# Shaping a minibinder against UreE

The target is urease accessory protein UreE: MLKIDKLLSAPHGIAPVLVRRAPKLVLPFAERSKSRLRAVLDNGDEAALFLARGTVLRGGDLLVAEDGSFVEVQAAAEAVLEVRAEDPHALMRAAYHLGNRHTPVEIGRDYLRLEYDAVLADMLQRLGVRAERAELPFEPEAGAYGGGHKHGHDATFAEDYAAAQAVFHEHHGHSHSHSHDHVHDEKCGHKH

The starting design is a 64-residue minibinder: PYIVAYFDDDNNPAASARARRRRIRYYSEDEYYNLYLRRRARGGASAILALLDDYDFFRYLLSA

In silico complex, binder last:
């Protein structure tokens, strides 16, 4: 059992061999947004995560276990709606209406992506965009930026449940949070 | 192969205030990974996190 309480978000300067040879934690979005999680890695080993509340794992993040081993996070393919249109204005309108419903949305350069939902598929088709079911990674937009210290707290079940309910039942925009991790990846300037 | 390329220079403060001459050390990927494994075995996460700040261990040049 690997015990993991450390995260390097979007790590920079890590030797590729350390990342390439690390076991992978492959999870859908719902699981990657949990601060406490027990999961099986792609090599069959079990890991227990104890991360700060509000942490969302993204593909390419690097976890550091207590024993010093690395684990790379990957976004699992999951059932999504992939939304496209020839007219960029149609995509902008679709994103606005999805935001009014508090739907988590991944915003790409020329696509939108959201968790599969047959009702939302119907709404999107009525807006005149193409919405197709696919098995793809899902990494929705992060919320509003909340400050310098993102980590250090676990969310309660009630807070997690309220956030999920708000996403699917409202027609209003919601606040966004941005997160920054500080990585100590430079050590220079002294000699003994 | 991964290379941490520094010259070890204990006596060259004037040319660059922060420049340290380090010996050029060449590692294959396997040698480099074994160094990581040994450091991990000795000190766990604490040792590895300290190495993340060490230019010799985590800085590299990839040969195209």
């Amino acid at each position: 059992m690997l015990k993991i309480d450390k995260l390097l978000s979007a790590p920079h300067g890590i030797a590729p061999v350390l990342v390439r040879r690390a076991p992978k934690l492959v999870l859908p979005f719902a699981e990657r947004s949990k601060s406490r999680l027990r999961a099986v890695l792609d090599n069959g080993d079990e890991a227990a995560l104890f991360l700060a509340r509000g942490t969302v794992l993204r593909g390419g993040d690097l976890l550091v276990a207590e024993d010093g081993s690395f684990v790379e996070v990957q976004a699992a393919a999951e059932a999504v709606l992939e939304v496209r249109a020839e007219d960029p204005h149609a995509l902008m309108r679709a994103a606005y209406h999805l935001g009014n419903r508090h739907t988590p949305v991944e915003i790409g350069r020329d696509y939108l992506r959201l968790e599969y939902d047959a009702v939302l598929a119907d709404m999107l088709q009525r807006l005149g965009v193409r919405a197709e079911r696919a098995e793809l990674p899902f990494e929705p937009e992060a919320g509003a930026y909340g400050g310098g210290h993102k980590h250090g707290h676990d969310a309660t079940f009630a807070e997690d449940y309220a956030a999920a309910q708000a996403v699917f039942h409202e027609h209003h925009g919601h606040s966004h949070s941005h997160s920054h991790d500080h990585v100590h990846d430079e050590k220079c300037g002294h000699k003994h | 192969p991964y290379i941490v390329a520094y010259f070890d220079d204990d006596n060259n403060p004037a040319a660059s205030a922060r420049a340290r001459r380090r010996r050029i050390r060449y590692y294959s990927e396997d040698e480099y990974y074994n160094l990581y494994l040994r450091r991990r075995a000795r000190g766990g996460a604490s040792a590895i996190l300290a190495l993340l700040d060490d230019y010799d261990f985590f800085r590299y040049l990839l040969s195209a």

Every structure and binding effect described here is computed, not measured.

## The interface rim and the binder's second and third helices

The first mutant carries Y2L, and the replacement is predicted to leave binding about the same. Position 2 lies in a loop at the binder's N-terminus, where neither tyrosine nor leucine keeps a lasting contact with the target. Binder L52 picks up a contact with target I14, to no apparent benefit. The starting sequence remains the working design.

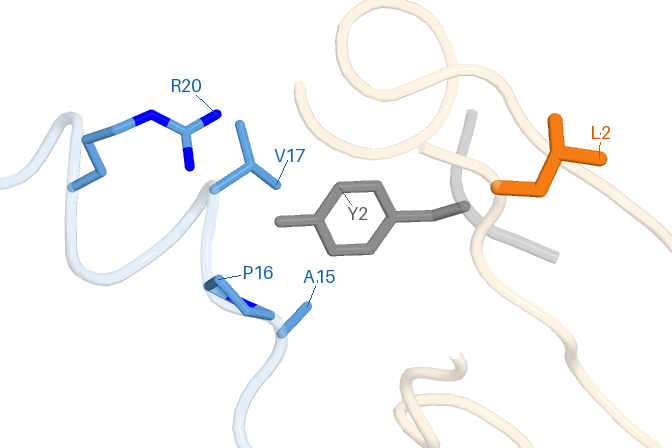
Y2L, with the old side chain in gray, the new one in orange, and target A15, P16, V17 and R20 in blue. Only one of the repeated predictions is pictured each time, with dashes for its possible hydrogen bonds; the text counts only contacts that most of the models share.

R18A and F58K together make little difference to the calculation. Binder position 18, in helix 1, does not engage the target with either side chain. In helix 3, F58 rests against target I14 and L18, and lysine gives up that hydrophobic packing. The binder shifts and its L52 reaches target I14, which may compensate. Neither replacement is kept.

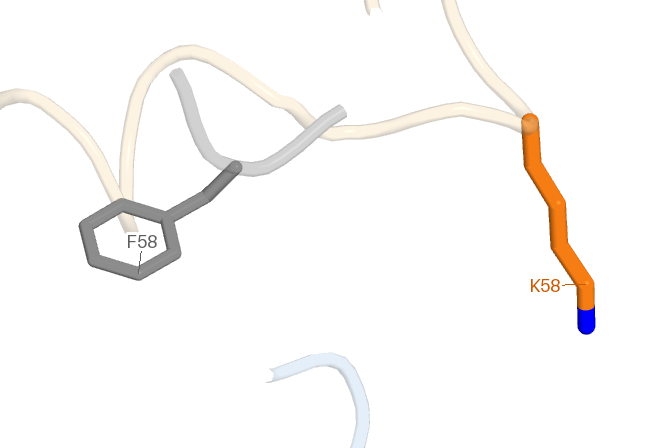
F58K, with the old binder laid onto the new pose.

Combining R40N with A50Y is predicted to impair binding severely. Binder R40, in helix 2, lies along target D67, G68 and S69, whereas A50, in helix 3, has no regular partner on the target. The mutant cannot be placed reliably and is dropped. Asparagine may be too short to cover the same stretch, although the bulky new tyrosine could also be responsible.

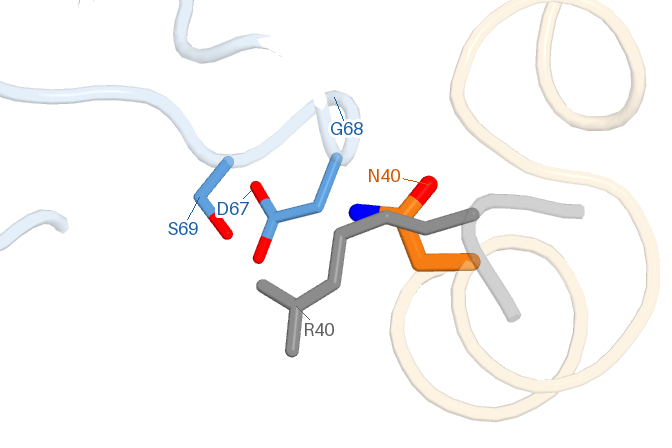
R40N beside target D67, G68 and S69.

The mutant with Y36Q and L52H is expected to be a much weaker binder. In the working design, Y36 of helix 2 packs against target L18 and F70 and hydrogen-bonds to the backbone of G68 and F70, while L52 of helix 3 touches target L8. The mutant has no dependable bound structure. Losing a ring that combines packing with hydrogen bonding is a plausible cause, but the two replacements cannot be separated.

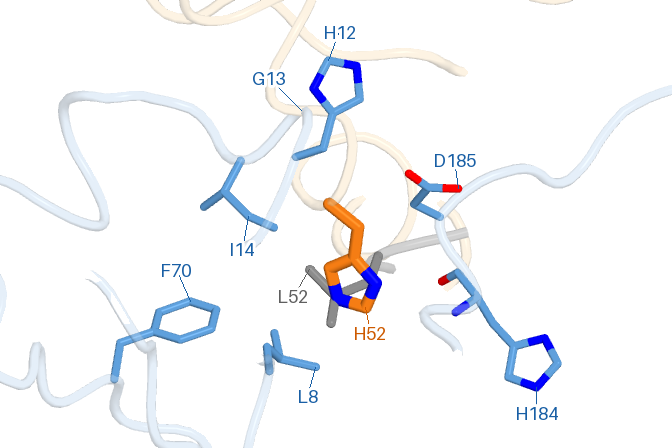
L52H laid onto the earlier design's pose, with target residues including L8, H12, G13, I14 and F70.

Y36L with F58M is strongly disfavored by the calculation, which leaves the binder's position uncertain. Leucine stays hydrophobic but has no hydroxyl to offer the backbone of target G68 and F70. Methionine replaces the ring that lay against target I14 and L18. Because position 58 tolerates lysine in an earlier mutant, suspicion falls mainly on the loss of Y36, though this is an inference. The working design is unchanged.

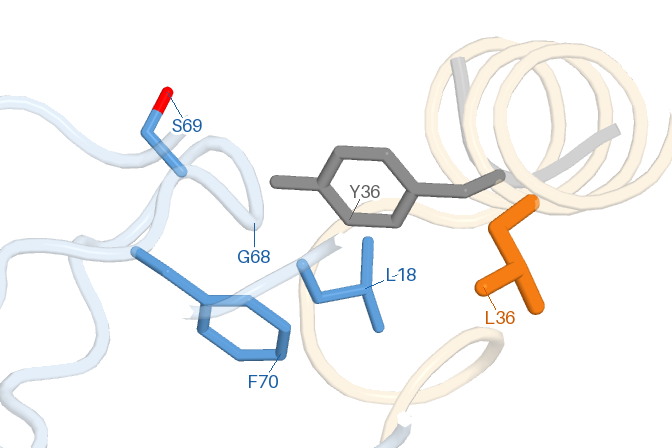
Y36L among target L18, G68, S69 and F70.

## Around target R21 and the binder's periphery

Y2R paired with Y33H leaves predicted binding essentially unchanged. Binder position 2 still forms no stable contact. Y33, in helix 2, packs against target L18 and R21, and the smaller histidine ring retains only R21. Elsewhere, binder R40 exchanges packing for a hydrogen bond with target S69, and binder L52 meets target I14. The reach from position 33 to L18 seems dispensable here, but the mutant is not adopted.

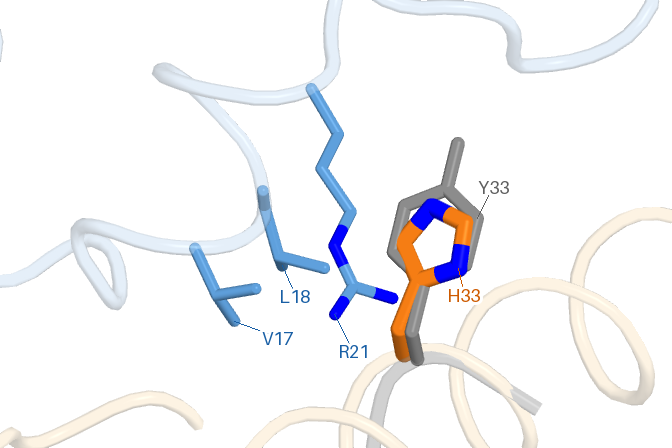
Y33H next to target V17, L18 and R21.

S16D is neutral in the calculation. Neither serine nor aspartate at this helix 1 position holds on to the target, so the added charge has no evident partner there. The contact between binder L52 and target I14 appears again, and the working design stays as it is.

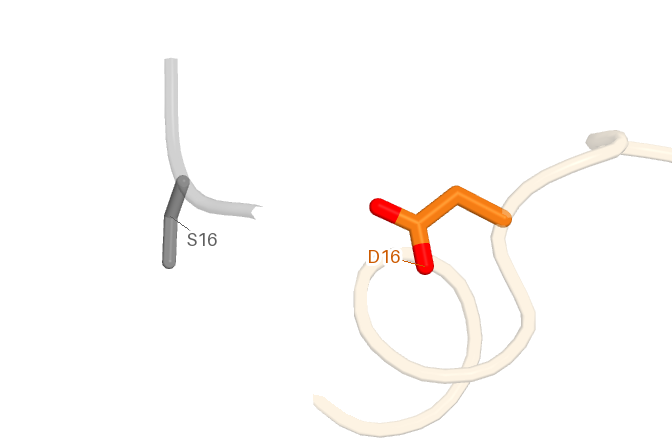
S16D, with the old binder superimposed on the new pose.

With R20Y and D30T, the binder is expected to bind about as well as before. Its loop position 20 stays out of the interface in both forms. D30, in helix 2, forms a salt bridge with target R21, which threonine only grazes, and binder L52 again gains target I14. The bridge appears to contribute little, as is common for charge pairs that compete with water. Neither replacement is carried forward.

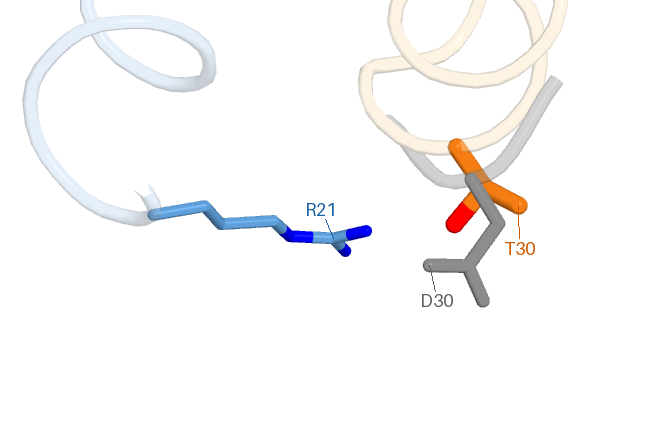
D30T and target R21.

Y2F has no appreciable effect on predicted binding and is set aside. Phenylalanine, like tyrosine, makes no persistent contact from this loop, and the only gain is once more binder L52 against target I14. With leucine, arginine and phenylalanine all tolerated, position 2 seems to matter little to recognition.

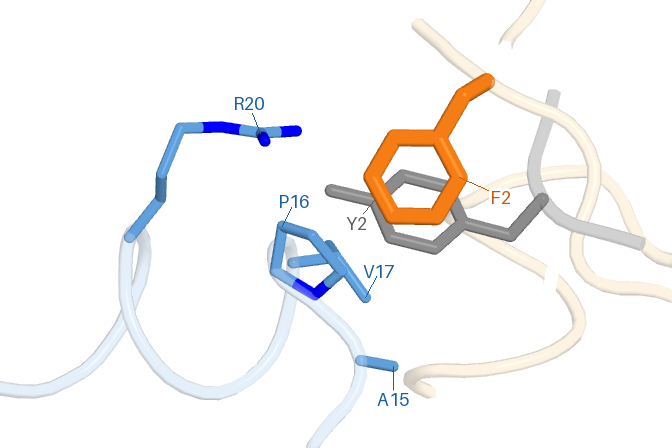
Y2F near target A15, P16, V17 and R20, with the old binder laid onto the new pose.

## The surface from target F70 to I14 and R20

Together, I48V and D54A are predicted to improve binding. Both lie in helix 3. Valine packs against target G68 and F70 just as isoleucine does, while position 54 has no lasting contact before or after. The binder settles into a different pose, and its R40 now hydrogen-bonds to target S69 instead of packing against it. A smaller side chain at 48 might ease the fit, or alanine might stabilize the helix, but neither can be credited alone. This mutant becomes the working design.

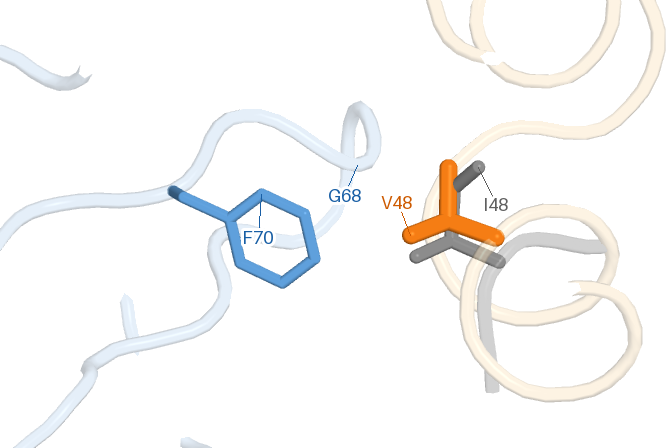
I48V against target G68 and F70.

For E29S combined with Y32H, the calculation predicts a large loss of binding. In helix 2 of the working design, E29 lies against target V17 and forms a salt bridge with target R20, while Y32 covers target A15 and L18. No trustworthy complex emerges, and the mutant is discarded. Serine lacks glutamate's reach and charge, and histidine offers less hydrophobic surface than tyrosine, so either could contribute.

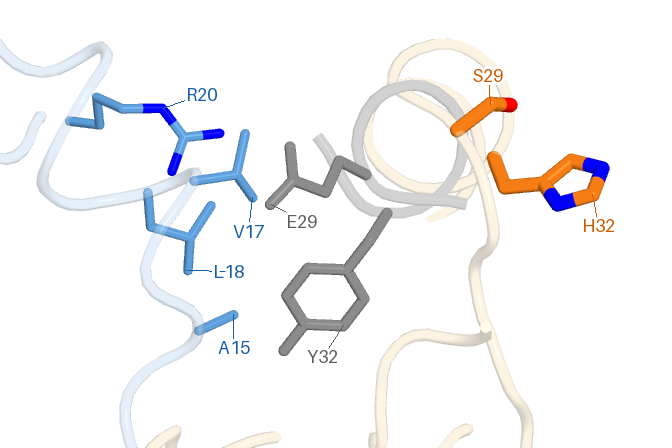
Y32H and E29S laid onto the earlier design's pose, with target A15, V17, L18 and R20.

The L52E mutant is expected to be a stronger binder. In the working design's current pose, L52 of helix 3 touches target I14 and F70. Glutamate packs against target I14 and L18 and hydrogen-bonds to the backbone of target A15. Its methylene groups probably preserve hydrophobic contact while its carboxylate satisfies a backbone NH, which leucine's side chain cannot do. Binder R59 also gains a hydrogen bond to the backbone of target H12, while binder I3 and L49 lose contact with target A15 and K6, respectively. L52E joins the working design.

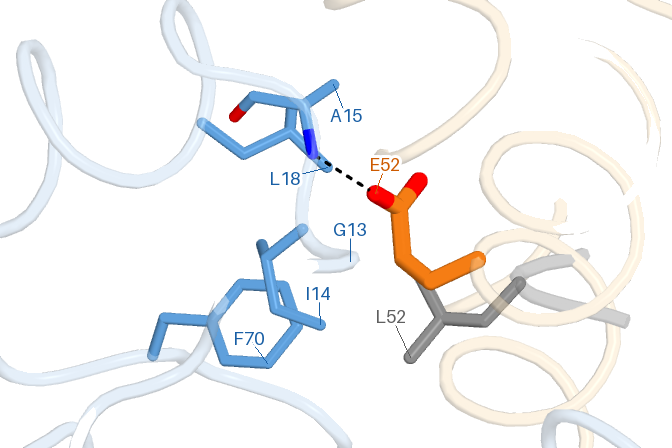
L52E with target G13, I14, A15, L18 and F70, the old binder laid onto the new pose.

## The target's D67–S69 turn, its R20 side and the binder's scaffold

R40I on its own is heavily disfavored by the calculation. Binder R40 packs along target D67 and G68 and hydrogen-bonds to S69, whereas isoleucine keeps only the G68 contact. The effect spreads to binder E52, which loses its packing against target I14 and L18 and its bond to the A15 backbone. The long, polar-tipped arginine thus seems to help position the whole binder, a reading consistent with the earlier R40N mutant. R40 stays.

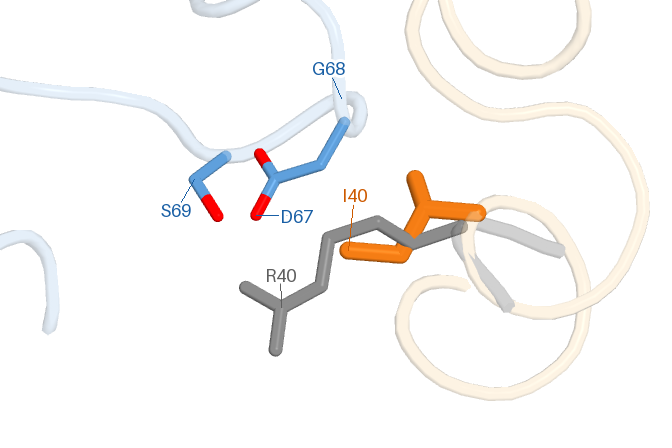
R40I beside target D67, G68 and S69.

E29Q with A54V is predicted to impair binding greatly, and the mutant's placement on the target is unresolved. Glutamine is long enough to reach target V17, as binder E29 does, but lacks the charge for a salt bridge with target R20. Binder A54 has no regular target contact, yet β-branched valine could destabilize helix 3. Both mutants that remove E29 fare poorly, which suggests that its charge matters, though neither isolates it. The working design keeps E29 and A54.

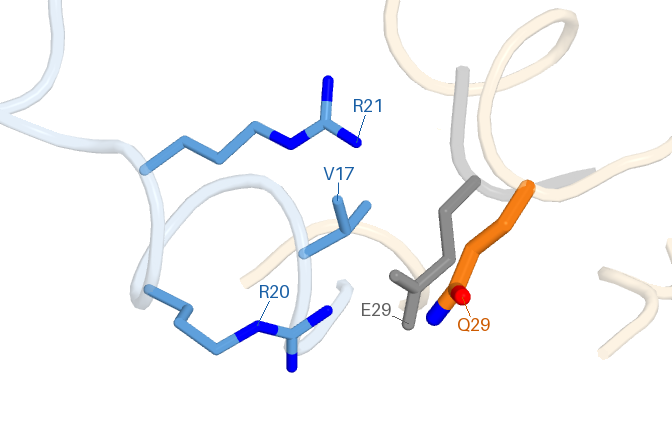
E29Q laid onto the earlier design's pose, with target V17, R20 and R21.

The pair V4P and S16I is favored by the calculation and enters the working design. Binder position 4 lies in strand 1 and position 16 in helix 1, and neither engages the target consistently before or after. The contacts do not explain this gain.

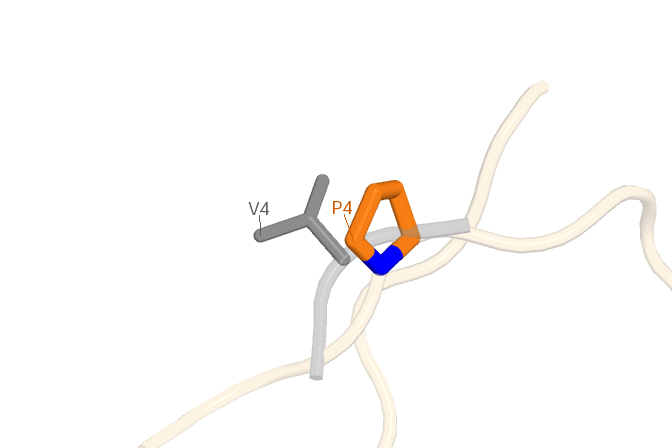
The V4P replacement in the binder.

## The whole interface

The best design carries V4P, S16I, I48V, L52E and D54A. It is expected to be a much stronger binder than the starting design, and its interface is modelled with confidence.

Its sequence is: PYIPAYFDDDNNPAAIARARRRRIRYYSEDEYYNLYLRRRARGGASAVLALEDAYDFFRYLLSA

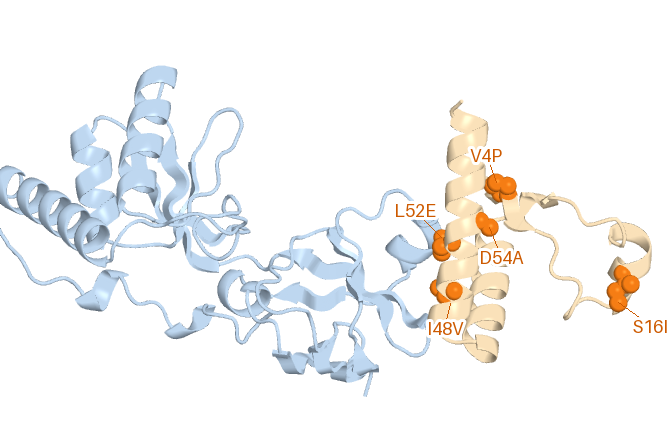
The final complex, with the target in pale blue, the binder in pale orange, and side chains that differ from the start as orange spheres.

The predictions favor a binder that covers target I14, L18 and F70 with helices 2 and 3 and hydrogen-bonds to the nearby backbone. On helix 2, the clearest preference is for a long hydrogen-bond donor, R40, along target D67–S69. Paired replacements also point, less directly, to tyrosine at 36 for packing and backbone bonding, an acid at 29 opposite target R20, and possibly a large aromatic ring at 32.

On helix 3, the calculation prefers glutamate to leucine at 52, where it can both pack and bond to the backbone of target A15. Compact valine suits position 48, at least alongside A54. In the final model, binder A45 pairs its backbone with target E66, binder L49 rests on target K6 and V64, and binder Y55, D56 and R59 line the target's H12–A15 loop, although none of these positions is varied.

Binder positions 2, 30, 33 and 58 tolerate the replacements tried in the starting design. The predictions argue against shortening R40 and, with less certainty, against removing the phenol ring of Y36 or the charge of E29.